# Designing a minibinder for a Pseudonocardiaceae TIGR03086 family protein

Target sequence: MSEHGNPLKVYEESLRTFDRLVHRIRDDQWDASTPCTEWSVRDVVNHLVSEALWVPHVLAGQTTAAVGDRYDGDVLGDDPVGAWERASAAAHAAWTVPGATTWTVHLSFGETPAVHYCWQMACDLALHAWDVASGIGAAQPIPEPVAEVLVNVTASRLRSVQGSAIIGPGVPVPDDAPAVDRLLGFAGRDPRDGVRPAQESSPATRSHTT

Starting binder: MEEFSFFFFFPFKLSEESERLLEELERVLEKKNGEGDVEEQMFYIFFFLYISKDSKKIEKRLRKLIEANR

A model of the two together, with the target as the first chain:
């Protein structure tokens, strides 16, 4: 089994990916627009901080009612990087408790295997890293091996649902496109809206860097 | 429709129509596949629709999924 078939490892790589971007946001970039049409860079970071703050509660077996509205609204305050660092560290610590991905947790759908929650968090971190990178003009941040795992996990989970390919590409991409492009298209994002990494000797890449 | 607990991880609020369509999709999949894996399927369907953050895209895709699985 490849290391990238492990949801915790993919989560940790996605966490590091987003963490690097958070530390690159200049003070004048927090209000920049992102590909999430209603969300600034600050709104995207706030969303992920809120989700990270939920993780220790969910993994401790708490219900959504017990947590309530504690993490609604602004969770960044006056120190958004600090808020991210604290929330992400707590979420990571909770996930690394031995066996945590094998637990059953209480989410809005009822009892759910924690492994599915872990995949959700990993995917959300990776995709929103791309949203923030686009908003601050940084190169596309998702590692290709991470994108490959994430796009394949979704295919396997949705294989039995007829028409599930209709969900995937909000923007059509070729079947032989890089996994990042396939994941972005599946998630309704146009890969052309991002800044591509320099690919100096790759003949398969036809686009100029933007 | 006030089914916000269904989606508490998503500060983007779904339209009432999107929530109705999710309930309809769940019923259609339960009839087609039985109740076995439907919760897992709905979890991943909803998550990937949610990350578009666009209610009209979500509604359009949900209608297509419902029709395909009738």
């Amino acid at each position: 089994m490849s290391e990238h078939g492990n949801p915790l490892k993919v989560y940790e790589e996605s966490l590091r990916t987003f963490d690097r971007l958070v530390h690159r946001i200049r003070d004048d970039q927090w209000d920049a627009s992102t590909p999430c049409t209603e969300w600034s860079v600050r709104d995207v970071v706030n969303h992920l901080v809120s989700e990270a703050l939920w993780v220790p509660h969910v993994l401790a077996g708490q219900t959504t009612a017990a947590v309530g509205d504690r993490y609604d609204g602004d969770v960044l305050g006056d120190d958004p990087v600090g808020a991210w660092e604290r929330a992400s560290a707590a979420a990571h610590a909770a996930w690394t408790v031995p066996g945590a991905t094998t637990w059953t947790v209480h989410l809005s759908f009822g009892e759910t295997p924690a492994v599915h929650y872990c995949w959700q968090m990993a995917c959300d971190l990776a995709l929103h890293a791309w949203d923030v990178a686009s908003g601050i003009g940084a190169a596309q941040p998702i590692p290709e091996p991470v994108a490959e795992v994430l796009v394949n996990v979704t295919a396997s989970r949705l294989r039995s649902v007829q028409g599930s390919a209709i969900i995937g590409p909000g923007v059509p991409v070729p079947d032989d496109a890089p996994a990042v492009d396939r994941l972005l298209g599946f998630a309704g994002r146009d890969p052309r809206d991002g800044v591509r990494p320099a690919q100096e000797s790759s003949p398969a890449t036809r686009s100029h860097t933007t | 429709m006030e089914e916000f607990s269904f989606f508490f991880f998503f500060p983007f609020k779904l339209s009432e129509e999107s929530e109705r369509l999710l309930e309809e999709l769940e019923r259609v999949l339960e009839k087609k596949n039985g109740e076995g894996d439907v919760e897992e399927q709905m979890f991943y369907i909803f998550f990937f629709l949610y990350i578009s953050k666009d209610s009209k895209k979500i509604e359009k895709r949900l209608r297509k999924l419902i029709e395909a699985n009738r």

All structures and outcomes here are computed predictions, not measurements.

1. What does Pro11→Ala + Tyr44→Trp do to the starting binder? The candidate ranks higher and becomes the parent, the design that further replacements build on. The model could not place the starting binder reliably. Now Ala11, in the binder's loop, lies against target His47 and Glu51 and hydrogen-bonds to them through its backbone, while Trp44 on helix 2 meets target His116 and Arg157. Removing proline frees a backbone NH and tryptophan offers a broader ring, so either may help.

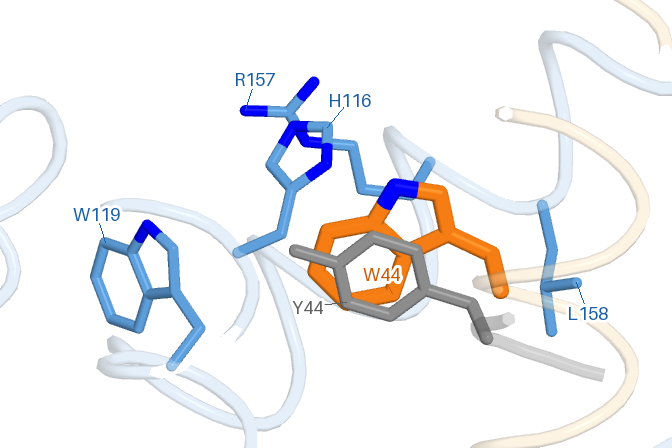
Tyr44→Trp is shown near target His116, Trp119, Arg157 and Leu158, with the old side chain gray, the new one orange and target residues blue. The close-ups each come from a single predicted structure, whose polar contacts are dashed; the description keeps to bonds found in a majority of the models.

2. How does Phe43→Ile + Ile51→Phe fare? It is strongly disfavored by the calculation, and its placement becomes uncertain. In the parent's helix 2, Phe43 rests on target Phe109, Thr112 and His116, and Ile51 on target Leu127 and Ala187. Both replacements remain hydrophobic, suggesting that shape matters at one or both sites.

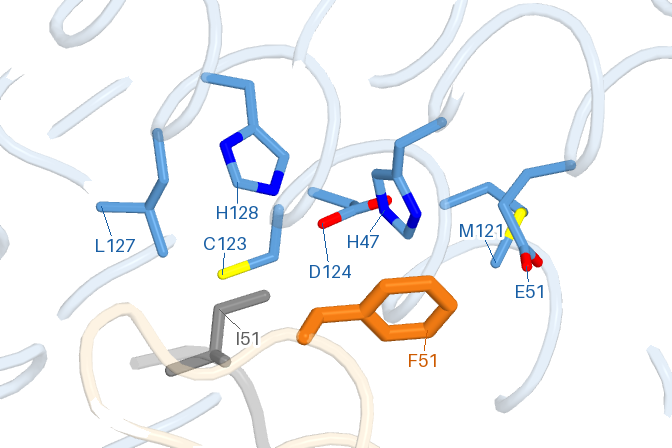
Ile51→Phe is shown near target Cys123, Asp124, Leu127 and His128.

3. What comes of Phe12→Tyr? The ranking is about the same, and the parent stays. Either loop ring lies against target Trp39, so the hydroxyl appears to add little.

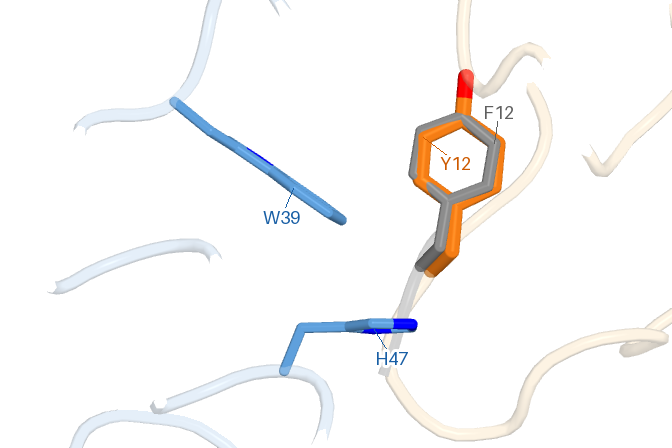
Phe12→Tyr appears beside target Trp39 and His47.

4. Does Glu26→Tyr + Lys64→Arg change the prediction? Hardly, so neither is kept. Position 26 on helix 1 makes no lasting target contact, and either basic residue at 64, on helix 3, only grazes target Ile166.

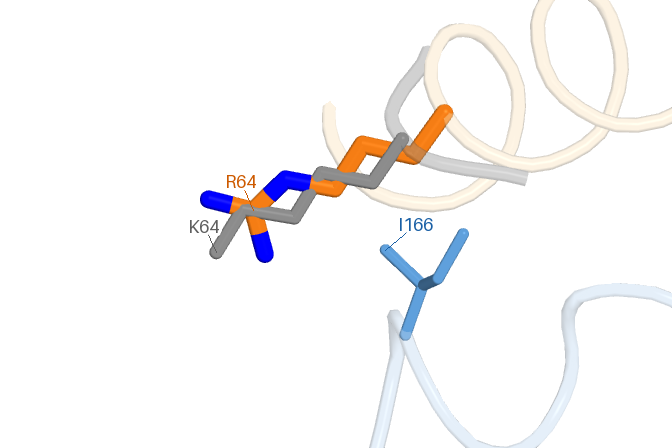
Lys64→Arg appears beside target Ile166.

5. Where does Phe8→Tyr + Ala11→Glu rank? It ranks lower than the parent. Position 8 leaves target Phe109, and position 11 loses its backbone hydrogen bonds. Glu11 bonds to target Ser50 instead but approaches target Asp72, so repulsion between acids may add to the cost.

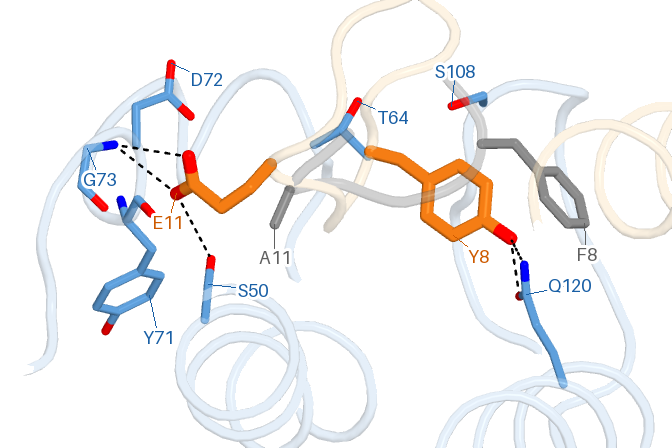
Ala11→Glu + Phe8→Tyr is shown with target Ser50, Asp72 and Ser108.

6. What follows from the charge reversal Glu40→Lys? The candidate ranks about level with the parent, which stays. A salt bridge from helix 2 to target Arg157 gives way to a glancing contact with target Val161. New contacts, including binder Asp54 with target Thr37, may compensate, or the bridge may contribute little.

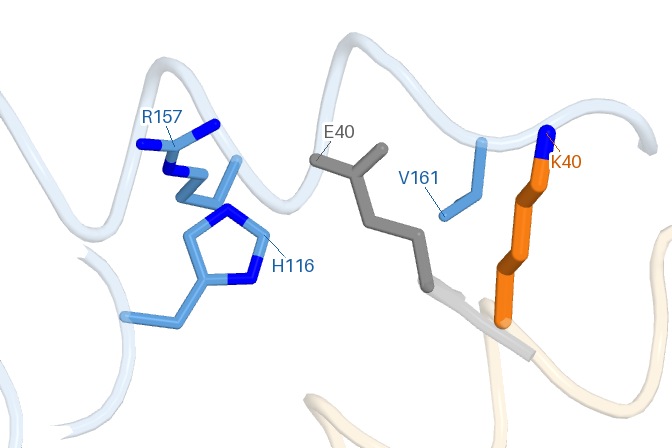
Glu40→Lys is drawn with target His116, Arg157 and Val161.

7. How does the model judge Phe12→Tyr + Phe48→Leu? It finds the candidate about as likely to bind, and the parent is retained. Tyr12 still meets target Trp39. On helix 2, Leu48 keeps target Phe186 and trades target Leu158 for Ile167, one hydrophobic partner for another.

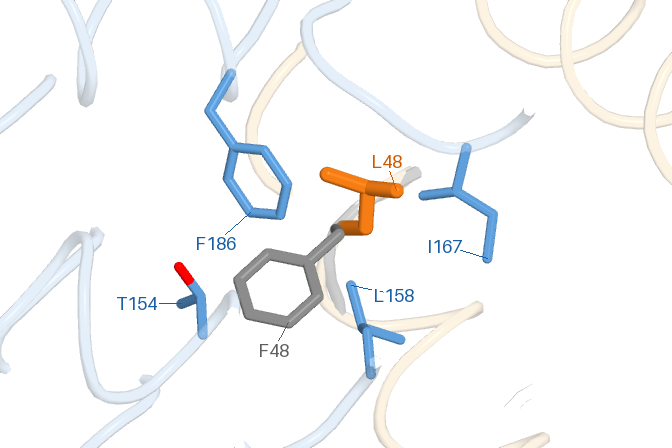
Phe48→Leu is drawn with target Leu158, Ile167 and Phe186.

8. What is the effect of Phe8→Lys + Ile45→Val + Ser52→Met + Arg61→Tyr? The set is predicted to stabilize the complex and gives the new parent. Position 8 loses target Phe109, but Val45 gains target Val161 and Met52 reaches target Pro169. On helix 3, where Arg61 bonded to the backbone of target Gly168, Tyr61 covers target Ile167 and Gly168 and hydrogen-bonds to target Gln162. Fuller coverage of this largely nonpolar patch may explain the gain, though no replacement can be credited alone.

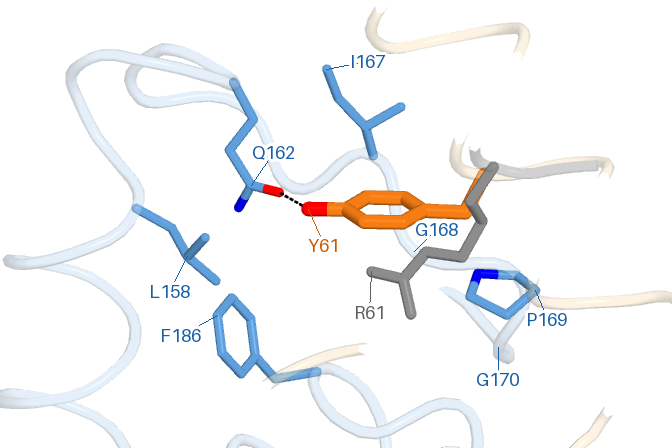
Arg61→Tyr is shown near target Gln162, Ile167, Gly168 and Pro169.

9. Does Phe6→Tyr move the ranking? Not appreciably, and it is set aside. This loop position keeps target Phe109 and adds a backbone hydrogen bond to target Ser108, perhaps offset by binder Tyr61 and Lys64 leaving target Ile167.

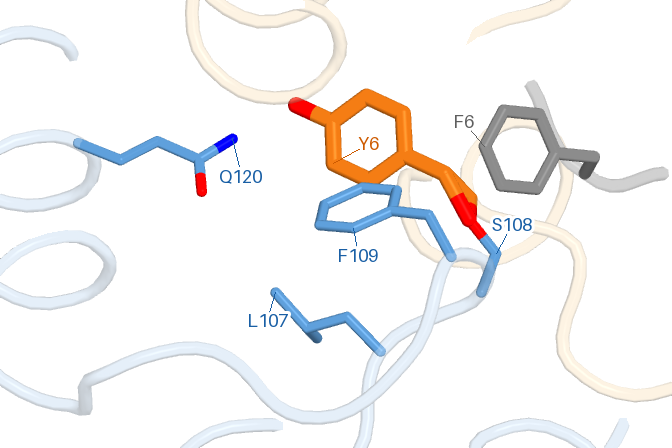
Phe6→Tyr appears near target Ser108 and Phe109, with the old binder overlaid on the new pose.

10. What happens with Phe6→Ala + Phe48→Asp + Lys57→Ala + Tyr61→Trp? The candidate is far less likely to bind, by the model. Asp48 forms a salt bridge with target Arg157 but gives up target Leu158 and Phe186, a nonpolar pair probably ill suited to a charge. Position 6 loses target Phe109, while 57 and 61 lose hydrogen bonds to target Gly188 and Gln162, respectively. Any of these losses could contribute.

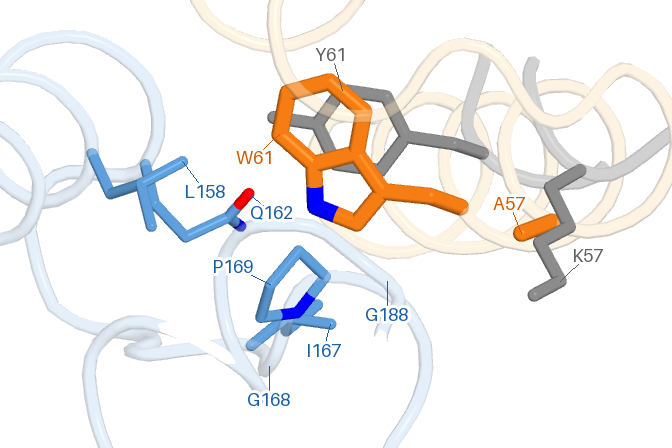
Tyr61→Trp + Lys57→Ala is shown with target Gln162, Pro169 and Gly188.

11. How does Val45→Leu + Lys53→Glu compare with the parent? The calculation disfavors it. Lys53, in the loop after helix 2, had a salt bridge to target Asp124 and hydrogen bonds to target His47 and His128, whereas Glu53 retains only target Trp39. An acid may be unwelcome near that aspartate, though position 45 also loses target Val161.

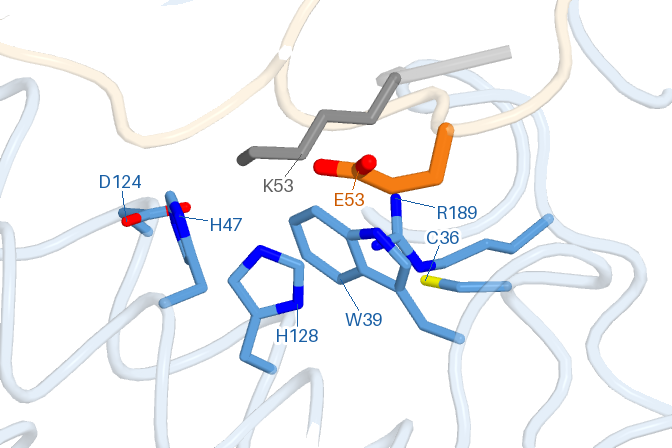
Lys53→Glu is drawn with target Trp39, His47, Asp124 and His128.

12. What does Phe48→Leu do alone? It ranks higher and is carried forward. Leu48 keeps target Leu158 and Phe186 and adds target Pro169, while binder Trp44 also reaches target Leu158. The smaller side chain may let the helix settle more closely. Its lack of benefit in candidate 7 could reflect the different parent or the accompanying Tyr12.

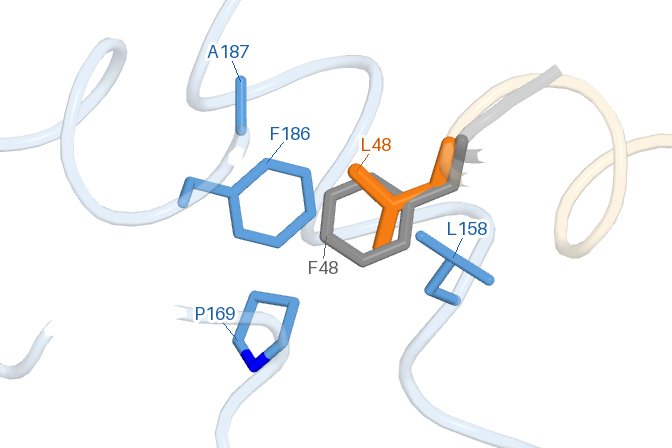
Phe48→Leu appears among target Leu158, Pro169, Phe186 and Ala187.

13. Where does Phe12→Leu + Tyr50→Leu stand? It ranks far below the parent, and neither leucine holds a target contact. Phe12 had touched target Trp39. Tyr50, on helix 2, had lain against target His47 and Gln120 and hydrogen-bonded to target Glu51 and Asp124. Leucine has neither that reach nor a hydroxyl, a plausible cause that this pair does not isolate.

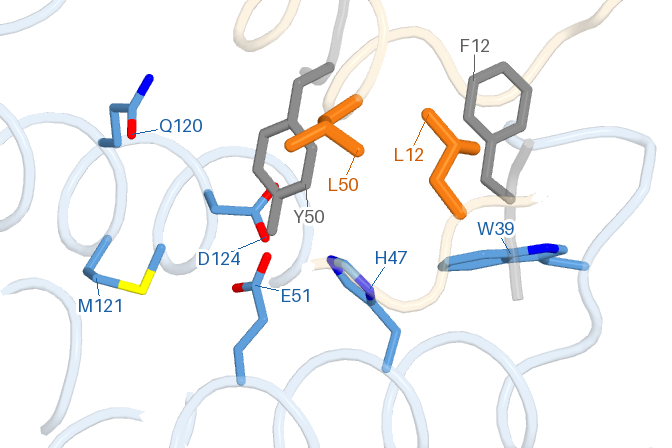
Tyr50→Leu + Phe12→Leu is shown with target Trp39, His47, Glu51 and Asp124.

14. What does the calculation make of Tyr61→Leu + Leu65→Lys? The pair is predicted to destabilize the complex, and the binder shifts. Leu61 keeps only target Ile167, losing the hydrogen bond to target Gln162. Lys65 leaves target Val161 and Gln162 for bonds to the backbone of target Ala165 and Ile166, which apparently do not repay helix 3's lost packing.

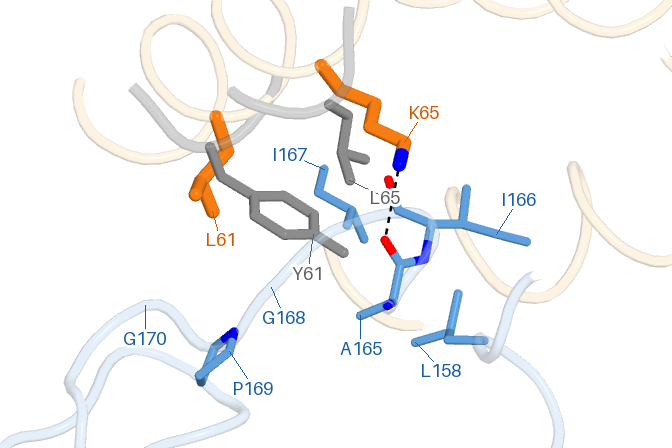
Tyr61→Leu + Leu65→Lys is drawn with target Ala165, Ile166 and Ile167.

15. How does Glu39→Arg + Lys53→Val turn out? It is favored by the calculation and becomes the parent. Position 39 only brushes target Phe109 either way. Val53 gives up lysine's polar bonds to target Asp124 and His128 and nestles against target Cys36 and Trp39, while binder Phe10 gains target Trp54 and Val58. Nonpolar packing may outweigh the lost salt bridge, though Arg39 could also contribute.

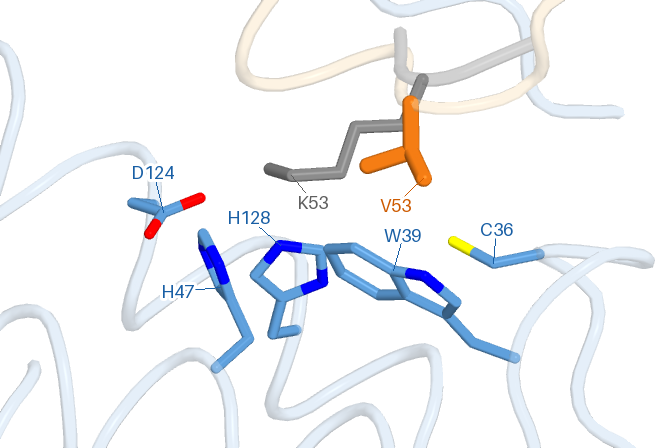
Lys53→Val is shown near target Cys36, Trp39, Asp124 and His128.

16. What results from Lys8→Ala + Arg39→Asp + Phe43→Val + Lys57→Tyr? The model rates the candidate less likely to bind, and its position changes. Val43 meets target Leu107 in place of Phe109, Thr112 and His116, and position 57 loses its bond to the backbone of target Gly188. Ala8 gains target Trp54, while Asp39 stays peripheral. Losing the ring at 43 may matter, as in candidate 2, but neither tests it alone.

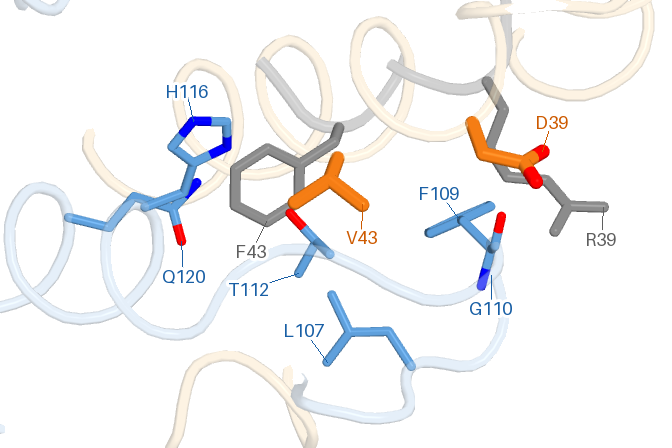
Phe43→Val + Arg39→Asp appears with target Leu107, Phe109, Thr112 and His116.

17. How does Phe12→Tyr + Glu26→Tyr fare? It ranks lower, so the parent stays. Phe12 only skimmed target His47 and Glu51, whereas Tyr12 hydrogen-bonds to target Glu38 and touches target Trp39. Position 26 still has no lasting contact. Both replacements appeared in neutral candidates earlier, so the cost may lie in this parent's loop, where Phe9 loses target Gln120 and Phe10 loses target Trp54 and Val58.

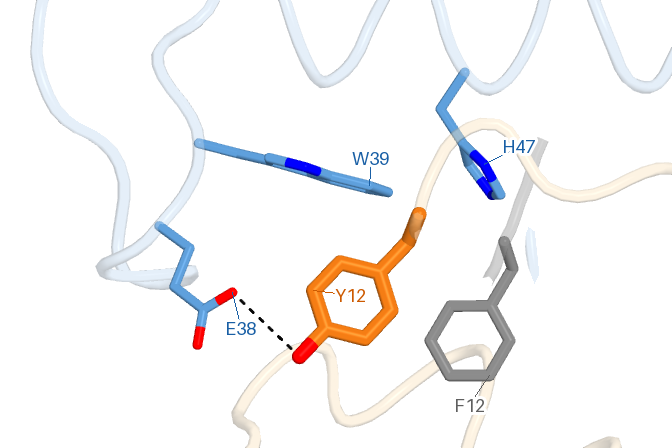
Phe12→Tyr is drawn with target Glu38, Trp39 and His47.

The best design is candidate 15, which ranks far above the start and has a confidently predicted interface: MEEFSFFKFFAFKLSEESERLLEELERVLEKKNGEGDVREQMFWVFFLLYIMVDSKKIEKYLRKLIEANR

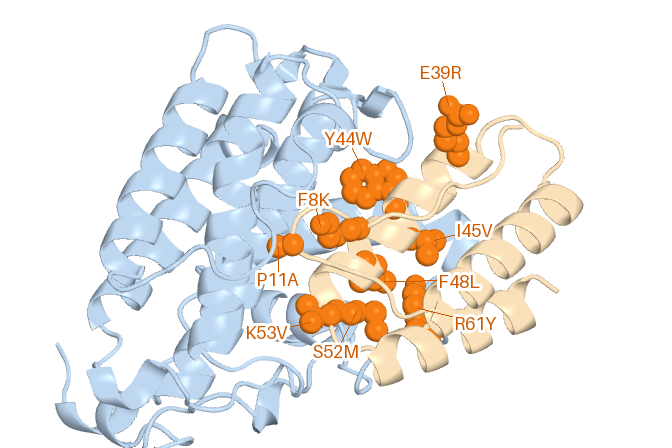
The whole final complex shows the target in pale blue and the binder in pale orange, with side chains that differ from the start as orange spheres.

For this target, the predictions favor a largely hydrophobic face on helix 2. Its aromatic residues are Phe43 on target Phe109, Trp44 on target His116 and Arg157, Phe47 on target Trp119, and Tyr50, which hydrogen-bonds to target Glu51 and Asp124. Nonaromatic, nonpolar residues complete the fit: Val45 on target Val161, Leu48 and Met52 on target Pro169, Ile51 on target Leu127, and the adjoining Val53 on target Trp39.

Alongside, they favor a binder loop with Phe10 against target Trp54 and a small Ala11 whose backbone bonds to target Glu51. On helix 3, they favor Tyr61 and Leu65 around target Gln162, with Lys57 bonding to target Gly188.

Judging from combined replacements, the changes to avoid are acids at binder positions 11, 48 and 53, loss of the rings at 43, 50 and 61, extra bulk at 51, and new polar bonds gained at the expense of existing packing.